Interviewer: How does the starting design, a 93-residue minibinder, sit on its target, a type II toxin-antitoxin system RelE/ParE family toxin?

Target: MEQSARKIELVFYRTLAGNEPVRDWLAGLPIENRRIVGQDLQRVQYRWSVGMPLVRPMGKGLFEVRTDLPDKTIARVLFCFHDGELYALHGFIKKSPKTPEPDLKLARERKKEVEHG

Starting binder: HILSEEELPRVFLNVGVEFNVQLSDAFMEEFGDVDDEDEQRALWEELVYGTIGILEEPENVAELAAARTEEDVRRFFRKIKRKALRELRRIAQ

The predicted pose of the binder on its target:
Amino acid sequence: MEQSARKIELVFYRTLAGNEPVRDWLAGLPIENRRIVGQDLQRVQYRWSVGMPLVRPMGKGLFEVRTDLPDKTIARVLFCFHDGELYALHGFIKKSPKTPEPDLKLARERKKEVEHG
Amino acid sequence: HILSEEELPRVFLNVGVEFNVQLSDAFMEEFGDVDDEDEQRALWEELVYGTIGILEEPENVAELAAARTEEDVRRFFRKIKRKALRELRRIAQ
Repeated sequence: MEQSARKIELVFYRTLAGNEPVRDWLAGLPIENRRIVGQDLQRVQYRWSVGMPLVRPMGKGLFEVRTDLPDKTIARVLFCFHDGELYALHGFIKKSPKTPEPDLKLARERKKEVEHG
Repeated sequence: HILSEEELPRVFLNVGVEFNVQLSDAFMEEFGDVDDEDEQRALWEELVYGTIGILEEPENVAELAAARTEEDVRRFFRKIKRKALRELRRIAQ
């Protein structure tokens, strides 16, 4: 049984060398933390069109999912929409009230790569 | 072009994604310089919940249910975006 066609596909950003940094970052999390982050990403896949409370805008088509974790840390995944798919661009643990500029810059660079090929 | 029962969900997904990108970009143009992250997040949440409330109004439910073309759906969401941002601006004063 398929849900009505509301699910957007999730793609992990891939470097020119074929590495997938977000996938690797997720795999490095403790297994429970990884499951919780994955559940939030899945919720975005099903609720993108009307379920925006899970995401925070970062401007210029960039978005952030925040996941509160049991170890009292906050995981963040930056993503964009491209060609009908959701691209996970960068994952990190937030240590400050603002998303750090280096993380934003990296996500923007990866977004440009996804959009241009 | 009158959308089929199979086409309509795909159109809603595509237009809905565009709507959310446009809404978020408009929000960041007006409120992206809010220095306090908790304050900015509260404003964003207000916009999101306000938008949901607007979508649940009976006249809007009826209008969306009556949509038959992609342009009907796009026109509907342009109206929703305009209304949602206007309400947020009123609250943010």

Designer: It uses two helices. On the first, V17 lies against target W48 and F81, V21 against target F63, and D25 hydrogen-bonds to a target loop. On the second, W44 rests on target M52 and P57, while E37 forms a salt bridge with target R56. Every structure and effect here is a computed prediction, not a measurement.

Interviewer: What does V17G do to recognition of the target?

Designer: Predicted recognition improves, so the substitution is kept. Glycine only grazes target W48 and F81, but the binder shifts and its V21 reaches F81. The new seating may outweigh the lost valine packing.

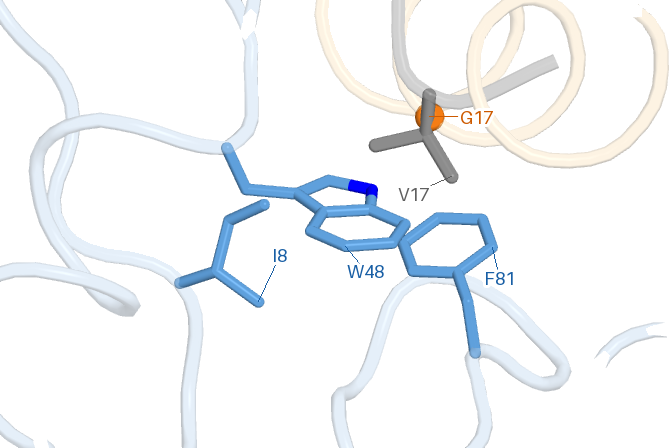
V17G near target I8, W48 and F81, with the old side chain gray, the new orange and target residues blue. These views use one predicted model apiece and draw its polar contacts as dashes; the text goes by what most predictions agree on, which may be fewer bonds.

Interviewer: How does G17L stack up against the best design so far?

Designer: Behind it on predicted binding. Leucine packs against target I8, W48, F81 and G84, far more contact than glycine makes. Its bulk may not suit the way this particular design sits.

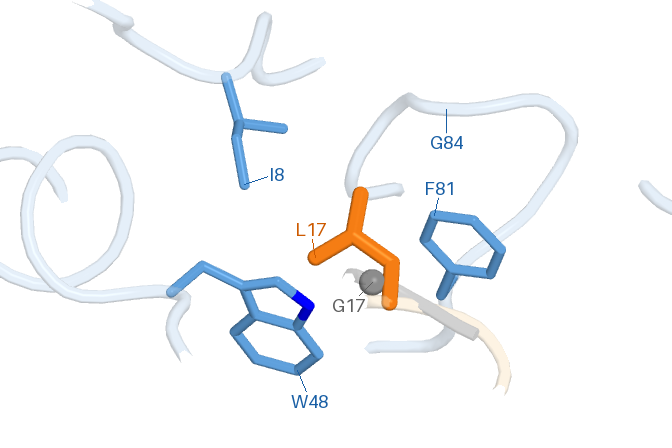
G17L beside target I8, W48, F81 and G84.

Interviewer: Is A65W a help, a hindrance or neither?

Designer: Neither, by the prediction, so alanine stays. This third-helix position has no steady target contact, and even tryptophan only brushes target E2.

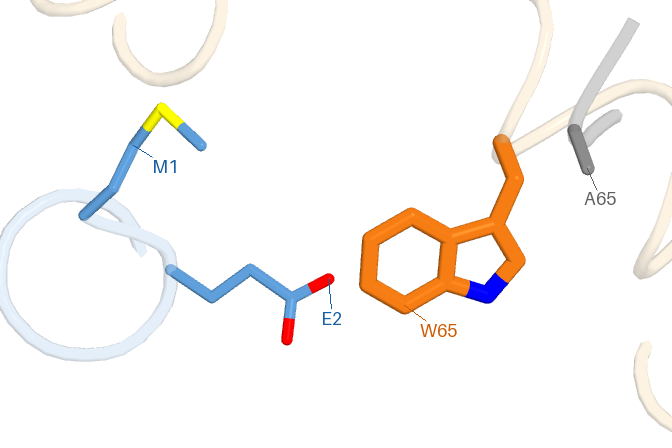
A65W near target M1 and E2.

Interviewer: Is the binder improved by A62E?

Designer: It appears not; predicted binding is about the same, and A62 remains. Neither side chain makes lasting contact with the target from this spot on the third helix.

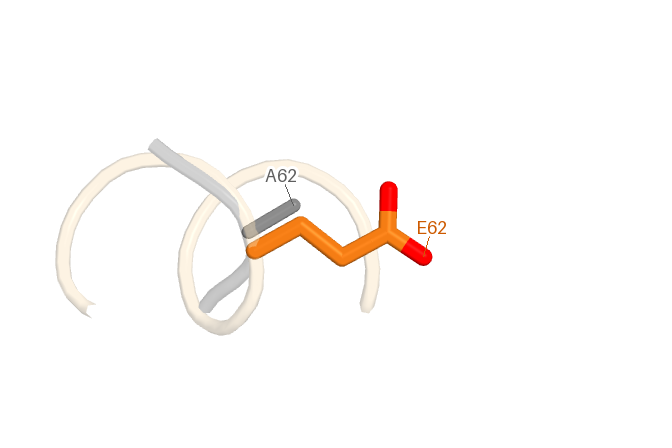
A62E, with no target residue close enough to draw.

Interviewer: Is binding worse or better with D25P?

Designer: Far worse in the prediction, with no reliable placement of the binder. Aspartate hydrogen-bonds to the backbone of target K60 and G61. Proline cannot, but the likelier problem is that its ring and missing amide hydrogen disturb the first helix.

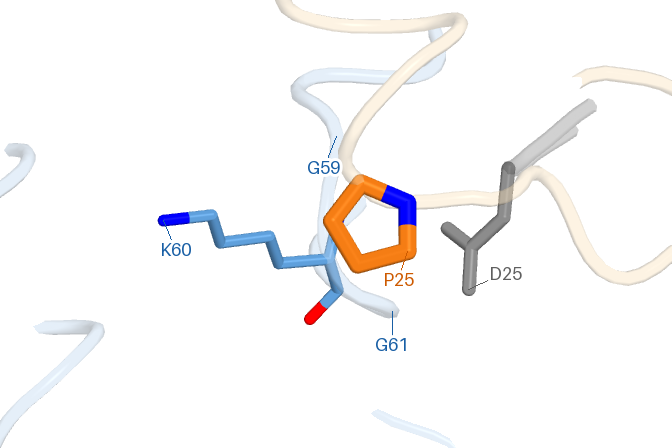
D25P laid onto the earlier pose, beside target G59, K60 and G61.

Interviewer: How does N14Q/E18M/F27E affect recognition?

Designer: Predicted recognition suffers greatly, and the pose becomes uncertain. Binder N14 and E18 only skim target F81, whereas F27 lies against target P57. Putting a charge at that nonpolar contact could be costly, but no substitution is isolated here.

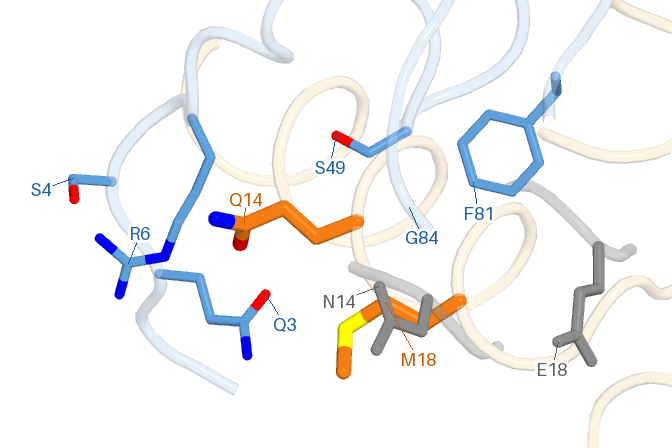
N14Q and E18M laid onto the earlier pose, near target R6, S49, F81 and G84.

Interviewer: Where does D25A stand against the best design so far?

Designer: Ahead on predicted binding, and it carries forward. Alanine gives up the hydrogen bonds to target K60 and G61, so they are dispensable here. Meanwhile, binder F12, L13 and S24 gain packing against target S49, R6 and P57, respectively. Alanine's preference for helices may help the first helix settle.

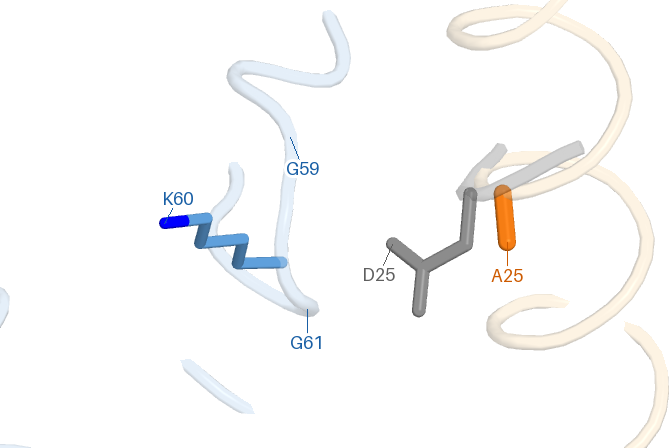
D25A beside target G59, K60 and G61.

Interviewer: What is your verdict on E45K?

Designer: A hindrance to predicted binding. Lysine leans on target P53, which glutamate hardly reaches, and binder R41 gains a salt bridge with target E64. Those gains don't explain the decline, though extra positive charge may be unwelcome on an arginine-rich target face.

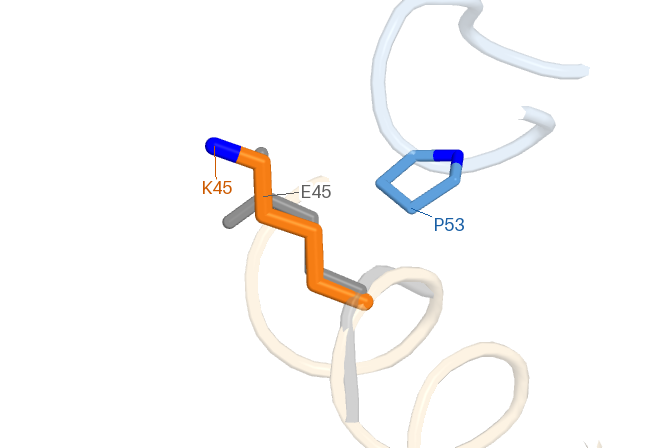
E45K beside target P53.

Interviewer: Does F12V/A65Y/F77N improve the binder?

Designer: It appears not; predicted binding worsens sharply, with no dependable pose. Valine shrinks binder F12, which lies against target S4 and S49. Binder A65 and F77 have little or no target contact, though a polar residue at 77 might unsettle the fold. The effects cannot be separated.

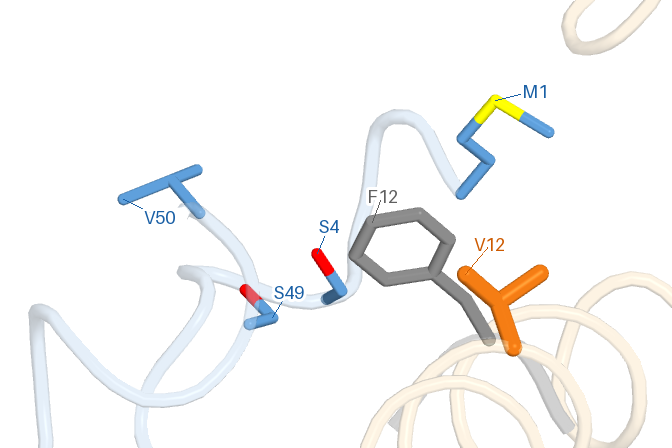
F12V near target M1, S4, S49 and V50.

Interviewer: Is binding worse or better with N20L/S24G/A25D?

Designer: Better, as modelled, and all three are kept. Position 20 trades a hydrogen bond to the backbone of target W48 for leucine packing against target W48 and F63, a plausible match for those aromatic rings. Glycine at 24 loosens contact with target P57 and F63, while D25 restores the bonds to target K60 and G61. None can take the credit alone.

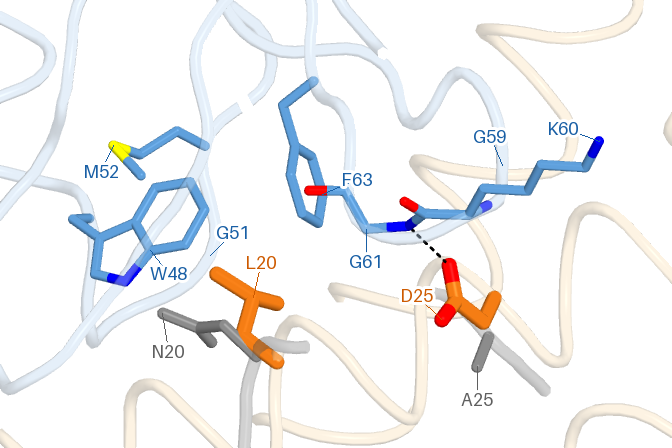
N20L and A25D near target W48, M52, K60, G61 and F63.

Interviewer: What happens to recognition with G17A?

Designer: It is predicted to suffer. Where glycine makes only light contact, alanine adds a backbone hydrogen bond to target W48 and packs against target F81. These contacts don't account for the loss.

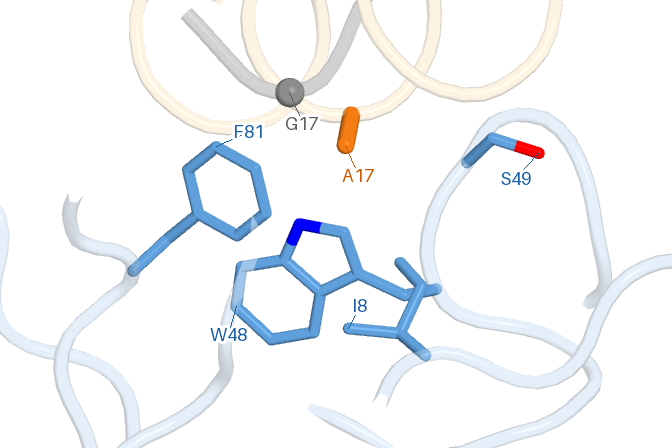
G17A near target I8, W48, S49 and F81.

Interviewer: How does E18Y compare with the best design so far?

Designer: It falls behind on expected binding. Glutamate scarcely meets target F81, while tyrosine lies against it and hydrogen-bonds to the backbone of target D83. Again, the added contacts leave the result unexplained.

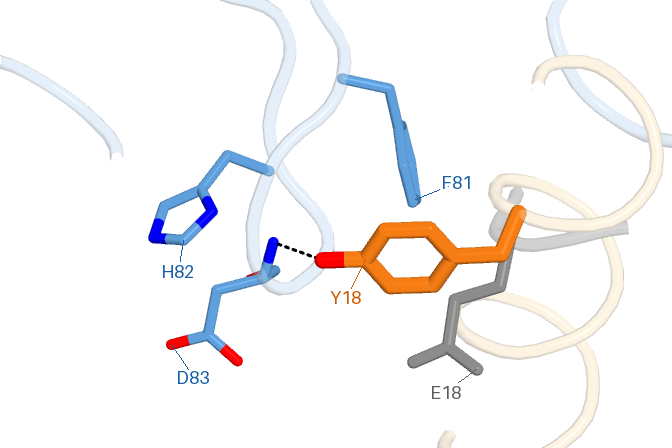
E18Y beside target F81, H82 and D83.

Interviewer: Does F12T/G17L/V48A help, hinder or do neither?

Designer: It helps predicted binding and becomes the best design so far. Leucine at 17 covers target W48, F81 and G84. Alanine at 48 nestles against target M52 and P53, where valine only grazes M52. Position 12 has no steady contact either way. Elsewhere, binder F19, L20 and V21 gain packing against target W48, F81 and F63, respectively.

G17L alone is unfavorable in an earlier design, so its effect seems to depend on its surroundings. The smaller residue at 48, or the intervening changes at 20 and 24, may let leucine fit.

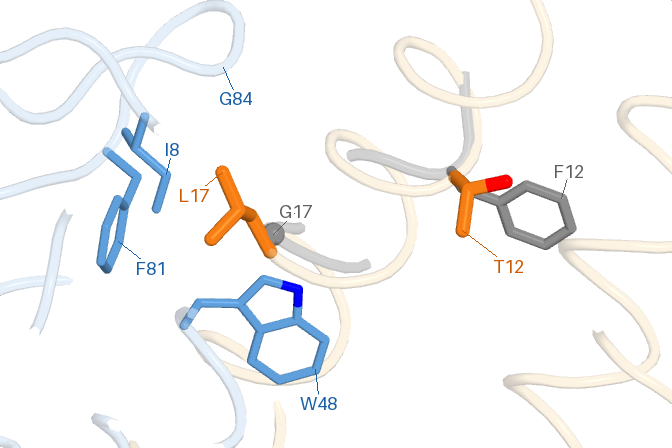
G17L and F12T with target I8, W48, F81 and G84.

Interviewer: Is the binder improved by G24Y/E37Q/E45R?

Designer: Apparently not; predicted binding is far worse, and no convincing pose emerges. Glutamine removes the charge behind E37's salt bridges to target R56, R76 and K94. Tyrosine may crowd target P57, and arginine adds positive charge near target P53. Any of these could contribute.

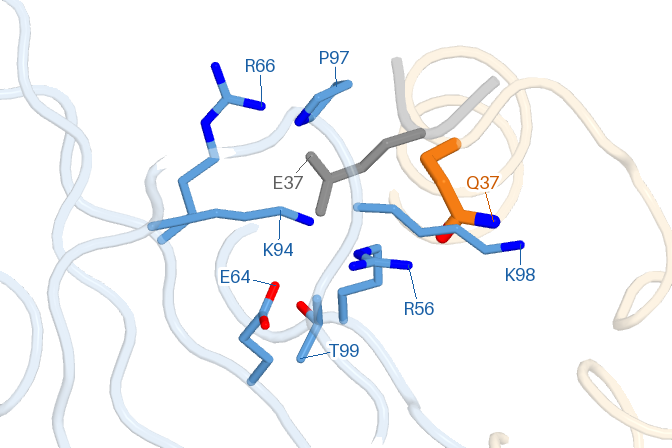
E37Q laid onto the earlier pose, near target R56, E64, R66 and K94.

Interviewer: Is binding worse or better with R10E/L17I/A48S?

Designer: Neither; it is predicted to be essentially unchanged, and the variant is set aside. Glutamate at 10 gains a salt bridge with target R6. Isoleucine keeps contact with target F81 and G84 but loses W48, and serine still meets target M52 and P53. Gains and losses may cancel.

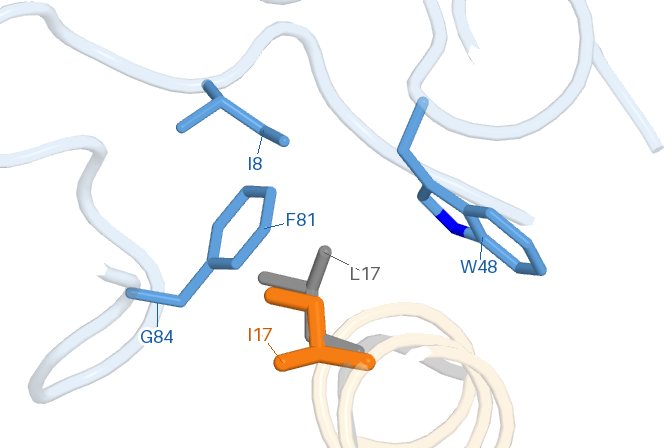
L17I beside target I8, W48, F81 and G84.

Interviewer: What effect does W44L have on recognition?

Designer: Predicted recognition suffers badly. Leucine still touches target M52 and P57, but tryptophan's hydrogen bonds to the backbone of target M52 and V55 disappear. The binder shifts, and its L13, F19 and L20 each lose a contact. The broad indole ring, with its NH donor, probably holds the wider interface in register.

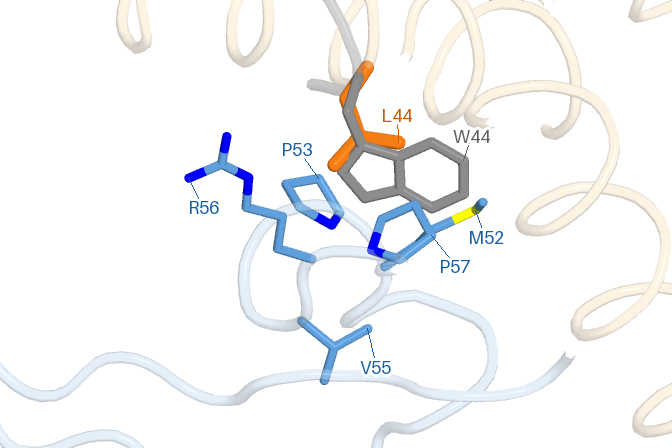
W44L among target M52, P53, V55, R56 and P57.

Interviewer: Which design comes out best overall?

Designer: The one carrying F12T/V17L/N20L/S24G/V48A relative to the start. Its predicted binding is far better, and its interface is modelled with confidence.

Its sequence: HILSEEELPRVTLNVGLEFLVQLGDAFMEEFGDVDDEDEQRALWEELAYGTIGILEEPENVAELAAARTEEDVRRFFRKIKRKALRELRRIAQ

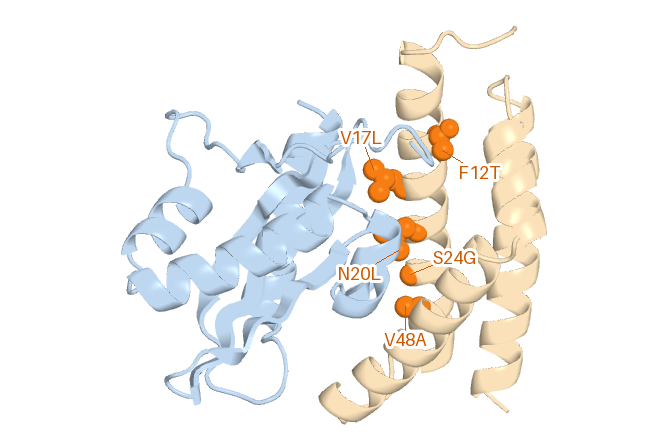
The whole final complex, target pale blue and binder pale orange, with side chains that differ from the start as orange spheres.

Interviewer: What does this target want from a binder?

Designer: The predictions favor a nonpolar face on the first helix. Binder L17, F19, L20 and V21 cover target W48, F63 and F81, while binder F27 and M28 meet target P57. Size at 17 depends on context: glycine wins the single comparisons, yet leucine works alongside T12, L20, G24 and A48.

On the second helix, they favor tryptophan at 44 for both packing and hydrogen bonding. The best design also has a small residue at 48 against target M52 and P53, and acidic D35, E37 and D38 facing the target's lysines and arginines, though no variant tests these alone.

They disfavor proline at 25, leucine at 44, lysine at 45 and tyrosine at 18, and give no reward for the single changes on the third helix. Extra contacts seem worthwhile only when both interface helices still sit well.